# A helical minibinder against GDP-mannose pyrophosphatase

The starting design was a 68-residue minibinder that laid its first helix across the strands of a GDP-mannose pyrophosphatase from Acidobacteriota. None of these binders was made or assayed; all structures and outcomes were computed.

Target sequence: MKVRPWQVEAARTEFDHPLLQLEAQELRAGADRRQAVVLRSADWVNVIPLIEGEPGADGKGATVVLIRQWRFGRAAESLEIPGGIVEPGEEAGVAAARELHEETGYRPGTVERLGEVEPNPAILDNVCSLWLARDLVHTGDPIGDGSEELEVVHVPLAEIPELIARGEISHSLVVTAFYFYARRYGFS

Starting design: SMSEQEDAQMIFAALIAAQILLESGAMTFEEVRERLFGGDAALERDENGRLRVANPERLRERFRRARQ

Co-folded model of the target and the binder:
Amino acid sequence: MKVRPWQVEAARTEFDHPLLQLEAQELRAGADRRQAVVLRSADWVNVIPLIEGEPGADGKGATVVLIRQWRFGRAAESLEIPGGIVEPGEEAGVAAARELHEETGYRPGTVERLGEVEPNPAILDNVCSLWLARDLVHTGDPIGDGSEELEVVHVPLAEIPELIARGEISHSLVVTAFYFYARRYGFS
Amino acid sequence: SMSEQEDAQMIFAALIAAQILLESGAMTFEEVRERLFGGDAALERDENGRLRVANPERLRERFRRARQ
């Protein structure tokens, strides 16, 4: 069947929060009608925190700062990059630096935008921007202790492709961030 | 059917919203259940901690904006 555009004939906000609105819609395509629920969401960020290797090592000595946390959907720990929600009025690069610091205790000297994806365009209207953080300074323990159970893990950058291939790094946004990184810089 | 697909889409969207709000720390489980799902065991965690809708009919009625 051919793909048809659906026109929104009516919409109601059924849940309203600064970070997320749930909108119930009545839609039409020709004589056909349907209902849908869509999410109006704040944008997200994910950030690769990179500790450079020695000069001339061509990235082989570089280390990535990852986080490990329990993910209820997969019922297992997940090895990921730091990330979170862009707050109202906040620039995405600022959010990337903030989330990195909150989750790992590292402050970046620089952040560079690597790319952008739509996390779930079937339901969500947001984007997730993907960032590279360099010149890291460790300023303390992660902030937000108590309600957040996560572990900071240091992994050689050179190991990332195999971790992805084995499914040990499997979160789609994380894999995508490393795709954009590799397109620009390679892994070796 | 189209009706079954619409119900599934509505449920899926509500569960994704719940996941986002809980994992961000923006709301507690009780707050999400009350404000997003209308209370009354509509949102549960199964034995593995995964979110599920316990009463899809109540969720459907909520999204149709049952009369005031």
């Amino acid at each position: 069947m051919k793909v048809r555009p659906w026109q929104v004939e009516a919409a109601r906000t059924e849940f309203d929060h600064p970070l997320l609105q749930l909108e119930a819609q009545e839609l039409r395509a020709g004589a056909d009608r349907r209902q849908a629920v869509v999410l109006r969401s704040a944008d997200w960020v994910n950030v690769i925190p990179l500790i450079e290797g020695e000069p001339g090592a061509d990235g082989k000595g570089a280390t990535v700062v990852l986080i490990r946390q329990w993910r209820f959907g997969r019922a297992a720990e997940s090895l990921e990059i730091p990330g979170g929600i862009v707050e109202p009025g906040e620039e995405a690069g600022v959010a990337a630096a903030r989330e990195l610091h909150e989750e790992t205790g590292y402050r970046p000297g620089t952040v560079e935008r690597l790319g952008e994806v739509e996390p779930n365009p079937a339901i969500l209207d947001n984007v997730c921007s993907l960032w590279l953080a360099r010149d890291l300074v460790h300023t303390g323990d992660p902030i937000g202790d108590g309600s957040e159970e996560l572990e900071v893990v240091h992994v050689p950058l050179a190991e990332i492709p195999e971790l992805i291939a084995r499914g040990e790094i499997s979160h789609s946004l994380v894999v995508t961030a490393f795709y954009f990184y590799a397109r620009r810089y390679g892994f070796s | 059917s189209m009706s079954e697909q619409e119900d599934a889409q509505m449920i899926f969207a509500a569960l994704i919203a719940a996941q986002i709000l809980l994992e961000s720390g923006a709301m507690t489980f009780e707050e999400v259940r009350e404000r997003l799902f209308g209370g009354d065991a509509a949102l549960e965690r199964d034995e593995n901690g995964r979110l599920r809708v316990a009463n899809p009919e109540r969720l459907r009625e909520r999204f149709r904006r049952a009369r005031q």

Along helix 1, binder Glu6 and Gln9 hydrogen-bonded to the backbone of target Gln35 and Val37. The helix's nonpolar face covered target Val37, Leu39, Ile123, Leu20 and Trp44, and binder Glu23 formed a salt bridge with target Arg71. Helix 2 leaned on target Phe15, and helix 3 on target Glu14 and Leu22. Each round altered the best design so far, called the parent.

## Round 1: F63Y

Binder Phe63, in helix 3, rested on target Glu14 and Leu22. The swap to tyrosine gave a better predicted binder, which became the parent. Tyr63 kept only the Glu14 contact, and binder Glu6 and Gln9 lost their hydrogen bonds. A hydroxyl may suit this partly polar site, though the contacts did not explain the gain.

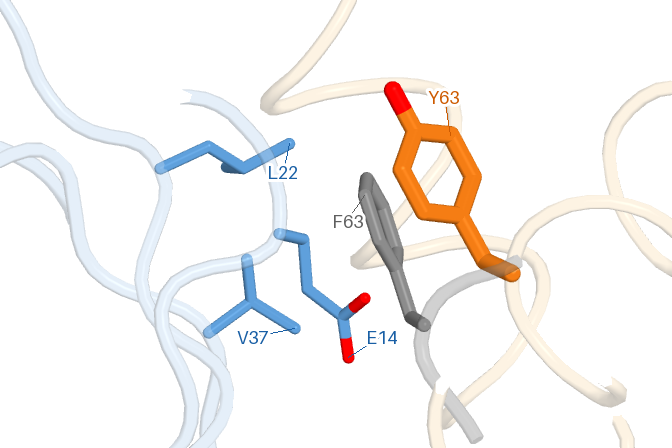
F63Y, with the old side chain gray, the new one orange, and target Glu14, Leu22 and Val37 blue. These views use one predicted model apiece and draw its polar contacts as dashes; a bond that most other predictions lack is treated as absent in the text.

## Round 2: I16S

Binder Ile16, midway along helix 1, touched target Leu39 and Ile123. Serine made a poorer predicted binder, with no reliable placement on the target. It was probably too short to cover these nonpolar side chains.

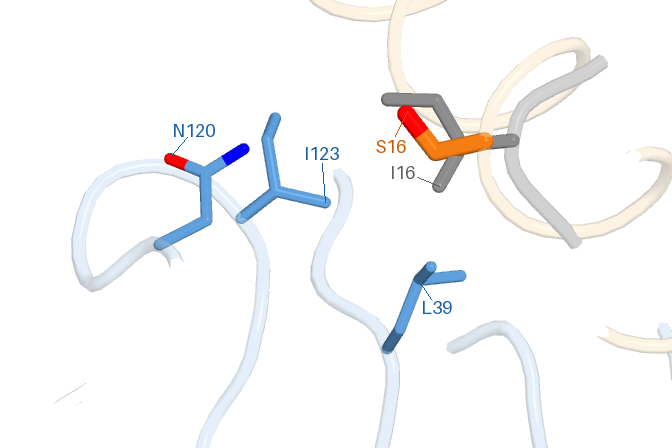
I16S beside target Leu39, Asn120 and Ile123.

## Round 3: E6R/A17V/R67N

In helix 1, binder Glu6 met target Gln35, and Ala17 faced target Leu20 and Leu39; the binder's tail residue Arg67 lay against target Arg12. The variant was a far poorer predicted binder, and its position was uncertain. Valine may have crowded a snug site, but its effect could not be separated from the two charge changes.

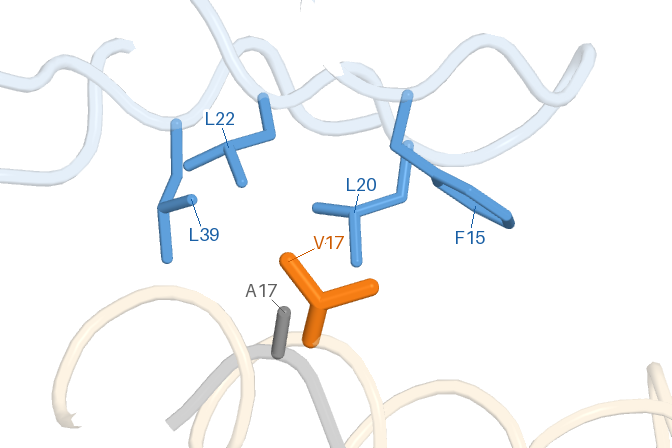
A17V among target Phe15, Leu20, Leu22 and Leu39.

## Round 4: M27I

Binder Met27, in the loop after helix 1, contacted target His17. Isoleucine left predicted binding about unchanged, and the parent was kept. Ile27 only grazed target Phe15 and His17, and the backbone of binder Ala66 lost a hydrogen bond to target Arg12. Close packing here seemed dispensable.

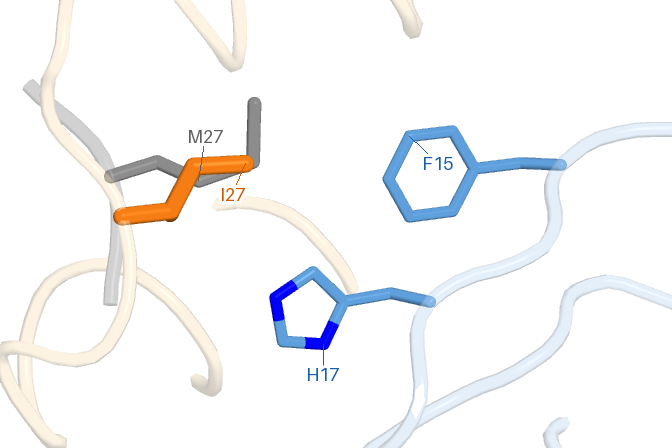
M27I near target Phe15 and His17.

## Round 5: I20M/R35L/Y63F

Binder Ile20 sat against target Leu20 and Trp44, binder Arg35 hydrogen-bonded to the backbone of target Asp16, and binder Tyr63 touched target Glu14. Swapping all three, one per helix, produced a poorer predicted binder. No dependable arrangement emerged. Undoing the tyrosine swap plausibly contributed, though no swap was isolated here.

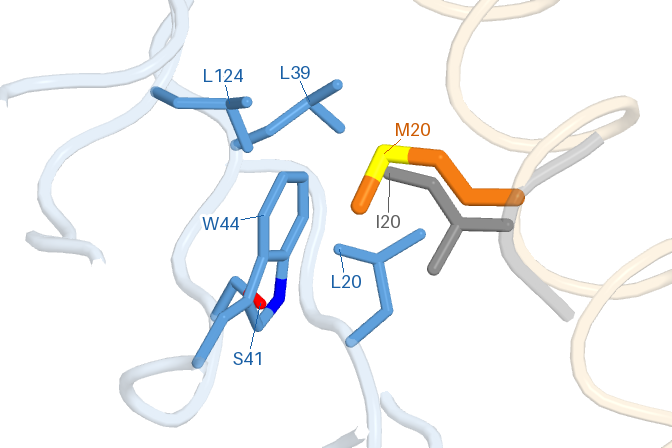
I20M with target Leu20, Leu39 and Trp44.

## Round 6: L36F

Binder Leu36, in helix 2, leaned on target Phe15. With phenylalanine, the design was a poorer predicted binder and could not be placed with confidence. The larger, rigid ring perhaps did not fit where leucine had.

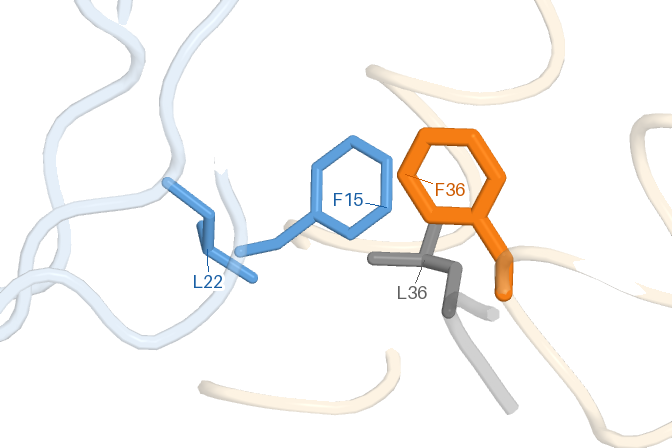
L36F beside target Phe15 and Leu22.

## Round 7: M10L/L36W/Y63H

Binder Met10, Leu36 and Tyr63 touched target Val37, Phe15 and Glu14, respectively. The combination was a poorer predicted binder, without a well-defined interface. Tryptophan may have repeated the trouble with a ring at position 36, although either accompanying swap could also have hurt.

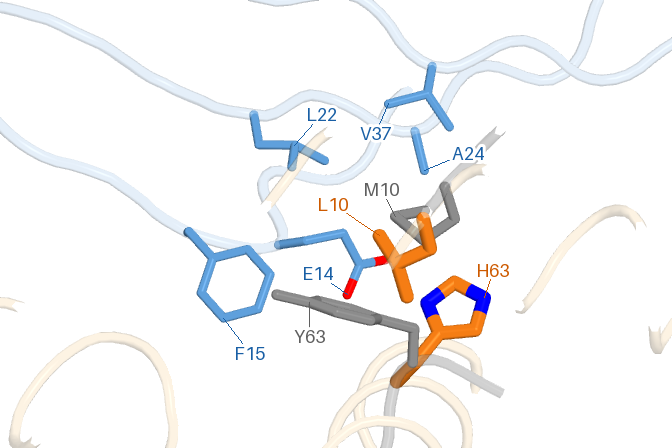
M10L and Y63H with target Glu14, Phe15, Leu22 and Val37.

## Round 8: Y63L

Leucine replaced binder Tyr63, whose ring lay on target Glu14. The result was a poorer predicted binder. Leu63 touched target Leu22 instead, while binder Glu6 and Gln9 regained their hydrogen bonds. Since tyrosine had now outperformed both leucine and phenylalanine, its combination of ring and hydroxyl probably mattered.

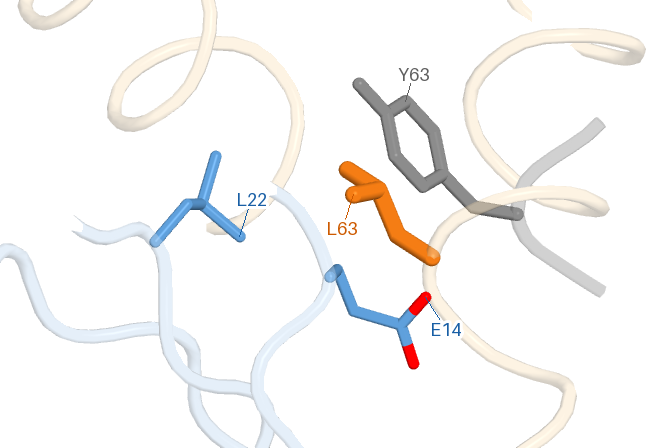
Y63L next to target Glu14 and Leu22.

## Round 9: M2Q/R64I

Binder Met2, at the start of helix 1, scarcely reached target Gln35, and binder Arg64, in the tail, had no lasting target contact. Together the swaps made a far better predicted binder and were carried forward.

Gln2 hydrogen-bonded to the backbone of target Arg33, and Ile64 settled against target Gln35. Binder Glu6 and Gln9 also recovered their bonds to the target backbone. Both ends of the binder thus appeared to secure the same strand, though neither swap could be credited alone.

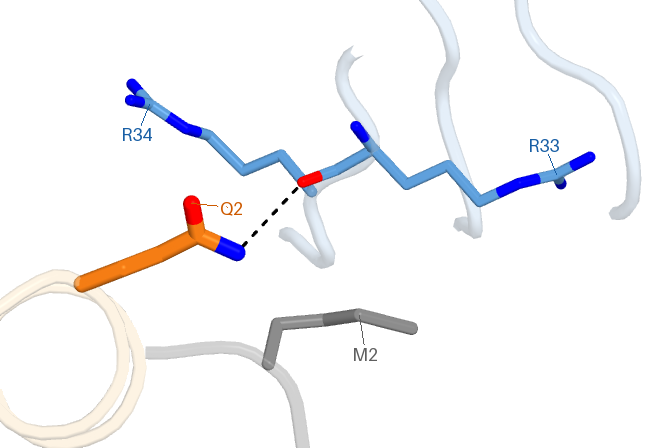
M2Q near target Arg33 and Arg34, with the old binder laid onto the new pose.

## Round 10: M27P

In the new parent, binder Met27 touched target Phe15 and His17. Proline yielded a far poorer predicted binder, with no trustworthy pose. Because isoleucine had been tolerated, the likely cause was proline's constrained backbone and missing amide hydrogen distorting the loop.

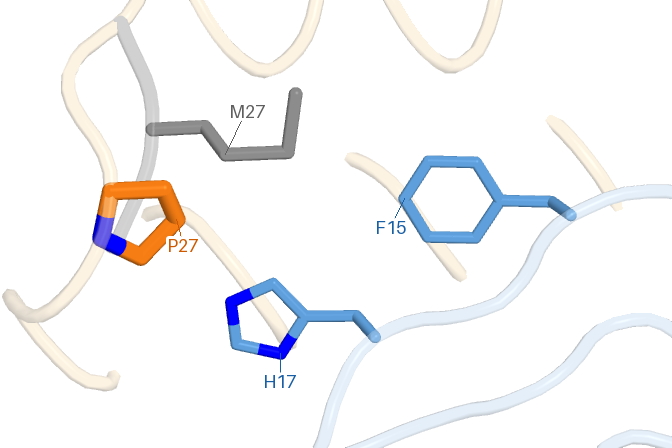
M27P beside target Phe15 and His17.

## Round 11: Q9Y/F12M/I16R

All three swaps lay in helix 1. Binder Gln9 touched target Ala36 and hydrogen-bonded to target Val37, binder Phe12 brushed target Ile123, and binder Ile16 covered target Leu39 and Ile123. The variant was a better predicted binder and became the parent.

Tyr9 now lay on target Ala122 and Ile123, Met12 pressed against that same isoleucine, and Arg16 kept both of its predecessor's contacts. Unlike serine, arginine has a long hydrocarbon stem that can cover nonpolar surface. Fuller coverage of this target loop may have outweighed the hydrogen bonds lost at binder positions 9 and 35.

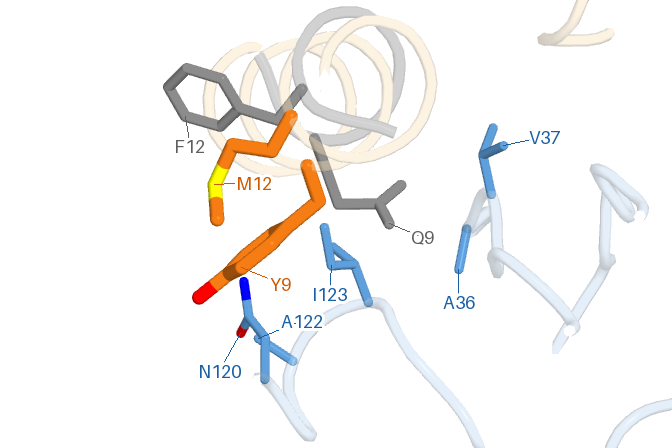
Q9Y and F12M with target Ala36, Val37, Ala122 and Ile123.

## Round 12: Q2M/M12L/R16I

Binder Gln2 bonded to the backbone of target Arg33 and touched Arg34; binder Met12 and Arg16 shared target Ile123, with Arg16 also on target Leu39. These swaps gave a far poorer predicted binder. The new side chains kept the same packing partners, but methionine could not make glutamine's hydrogen bond, and binder Tyr9 and Ala13 lost target Ala122 and Ile123, respectively. Either kind of loss might have been responsible.

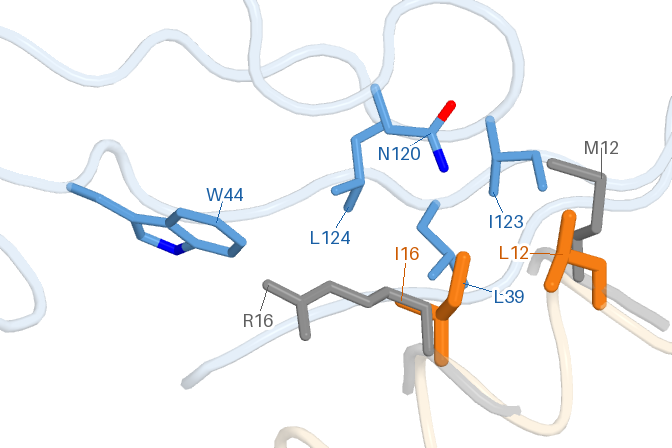
R16I and M12L among target Leu39, Trp44 and Ile123.

## Round 13: Q2M/R35E/Y63F

Binder Gln2 held the backbone of target Arg33, and binder Arg35 rested on target Phe15. Binder Tyr63 by now touched target Glu14, Leu22 and Val37, and its backbone bonded to target Arg12. A far poorer predicted binder resulted. Both hydrogen bonds vanished, Glu35 hardly reached Phe15, and binder Arg65 lost its salt bridge to target Glu26. Sharing Q2M with the previous round suggested, without proving, that the glutamine mattered.

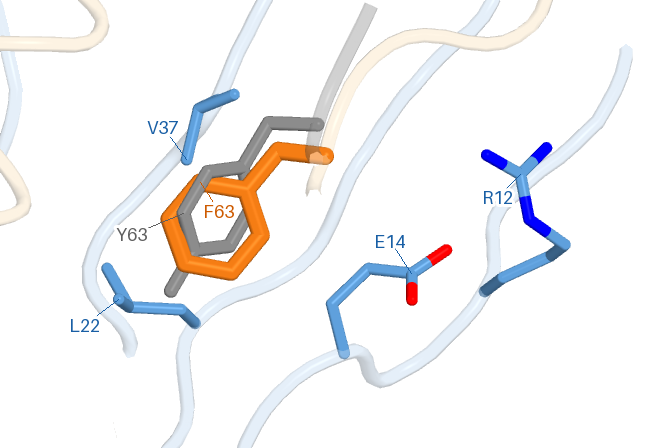
Y63F with target Arg12, Glu14, Leu22 and Val37.

## Round 14: L22I/R65Y

Binder Leu22, in helix 1, touched target Phe72. In the tail, binder Arg65 paired with target Glu26, lay against the like-charged target Arg12, and bonded through its backbone to target Gln35. The double swap was a far poorer predicted binder.

Ile22 still met Phe72. Tyr65 kept the Arg12 and Gln35 contacts and added target Ala24, but the salt bridge disappeared, as did binder Tyr63's bond to Arg12. The charge pair may have been worth more than relief from repulsion, although the β-branched isoleucine could also have strained the helix.

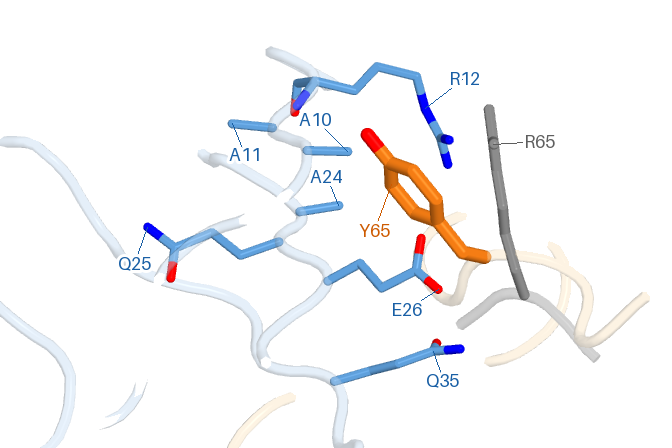
R65Y among target Arg12, Ala24, Glu26 and Gln35.

## Round 15: M10K/L21V

On helix 1, binder Met10 covered target Val37, and binder Leu21 nestled among target Phe15, His17 and Leu20. The pair of swaps produced a far poorer predicted binder whose placement was unresolved. A charge on the nonpolar face, a shorter side chain at position 21, or both could have accounted for this.

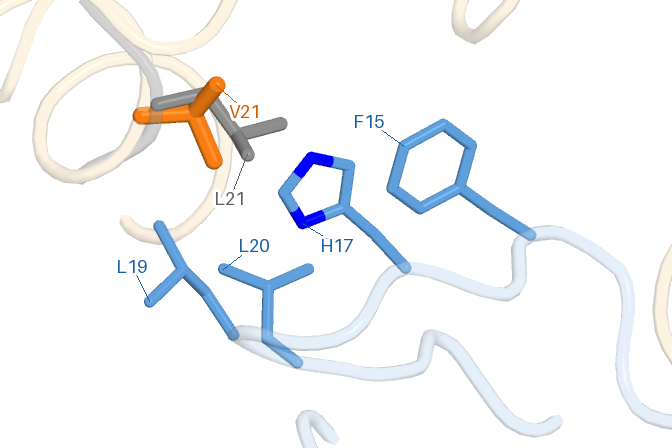
L21V near target Phe15, His17 and Leu20, with the variant laid onto the earlier design's pose.

## The resulting design

The best design came from round 11 and carried M2Q/Q9Y/F12M/I16R/F63Y/R64I. It was a far better predicted binder than the start, with a confidently modelled interface.

Final sequence: SQSEQEDAYMIMAALRAAQILLESGAMTFEEVRERLFGGDAALERDENGRLRVANPERLRERYIRARQ

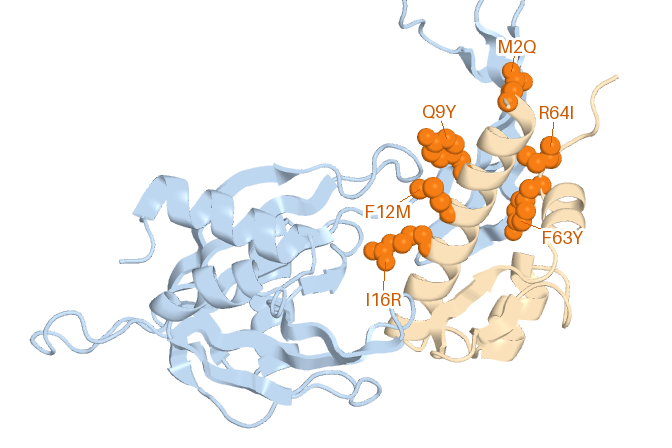
The whole final complex, with the target pale blue, the binder pale orange, and side chains that differ from the start as orange spheres.

## What this target wanted

The predictions favored a helix with a largely nonpolar face: binder Met10, small Ala13 and Ala17, Ile20 and Leu21 over the target's strands. They also favored Tyr9, Met12 and Arg16, as a group, around target Ile123.

Around this core, the preferred design anchored the target's Arg33–Gln35 stretch through hydrogen bonds from binder Gln2 and Glu6, with Ile64 packed alongside. Binder Glu23 and Arg65 supplied opposite charges for target Arg71 and Glu26. Tyrosine at binder position 63 was the only gain traced to a single swap.

The predictions disfavored serine at binder position 16, proline at 27, an aromatic ring at 36 and leucine at 63. On the weaker evidence of combined swaps, they also argued against enlarging Ala17, shortening Leu21, placing a charge at position 10, or giving up Gln2 or Arg65.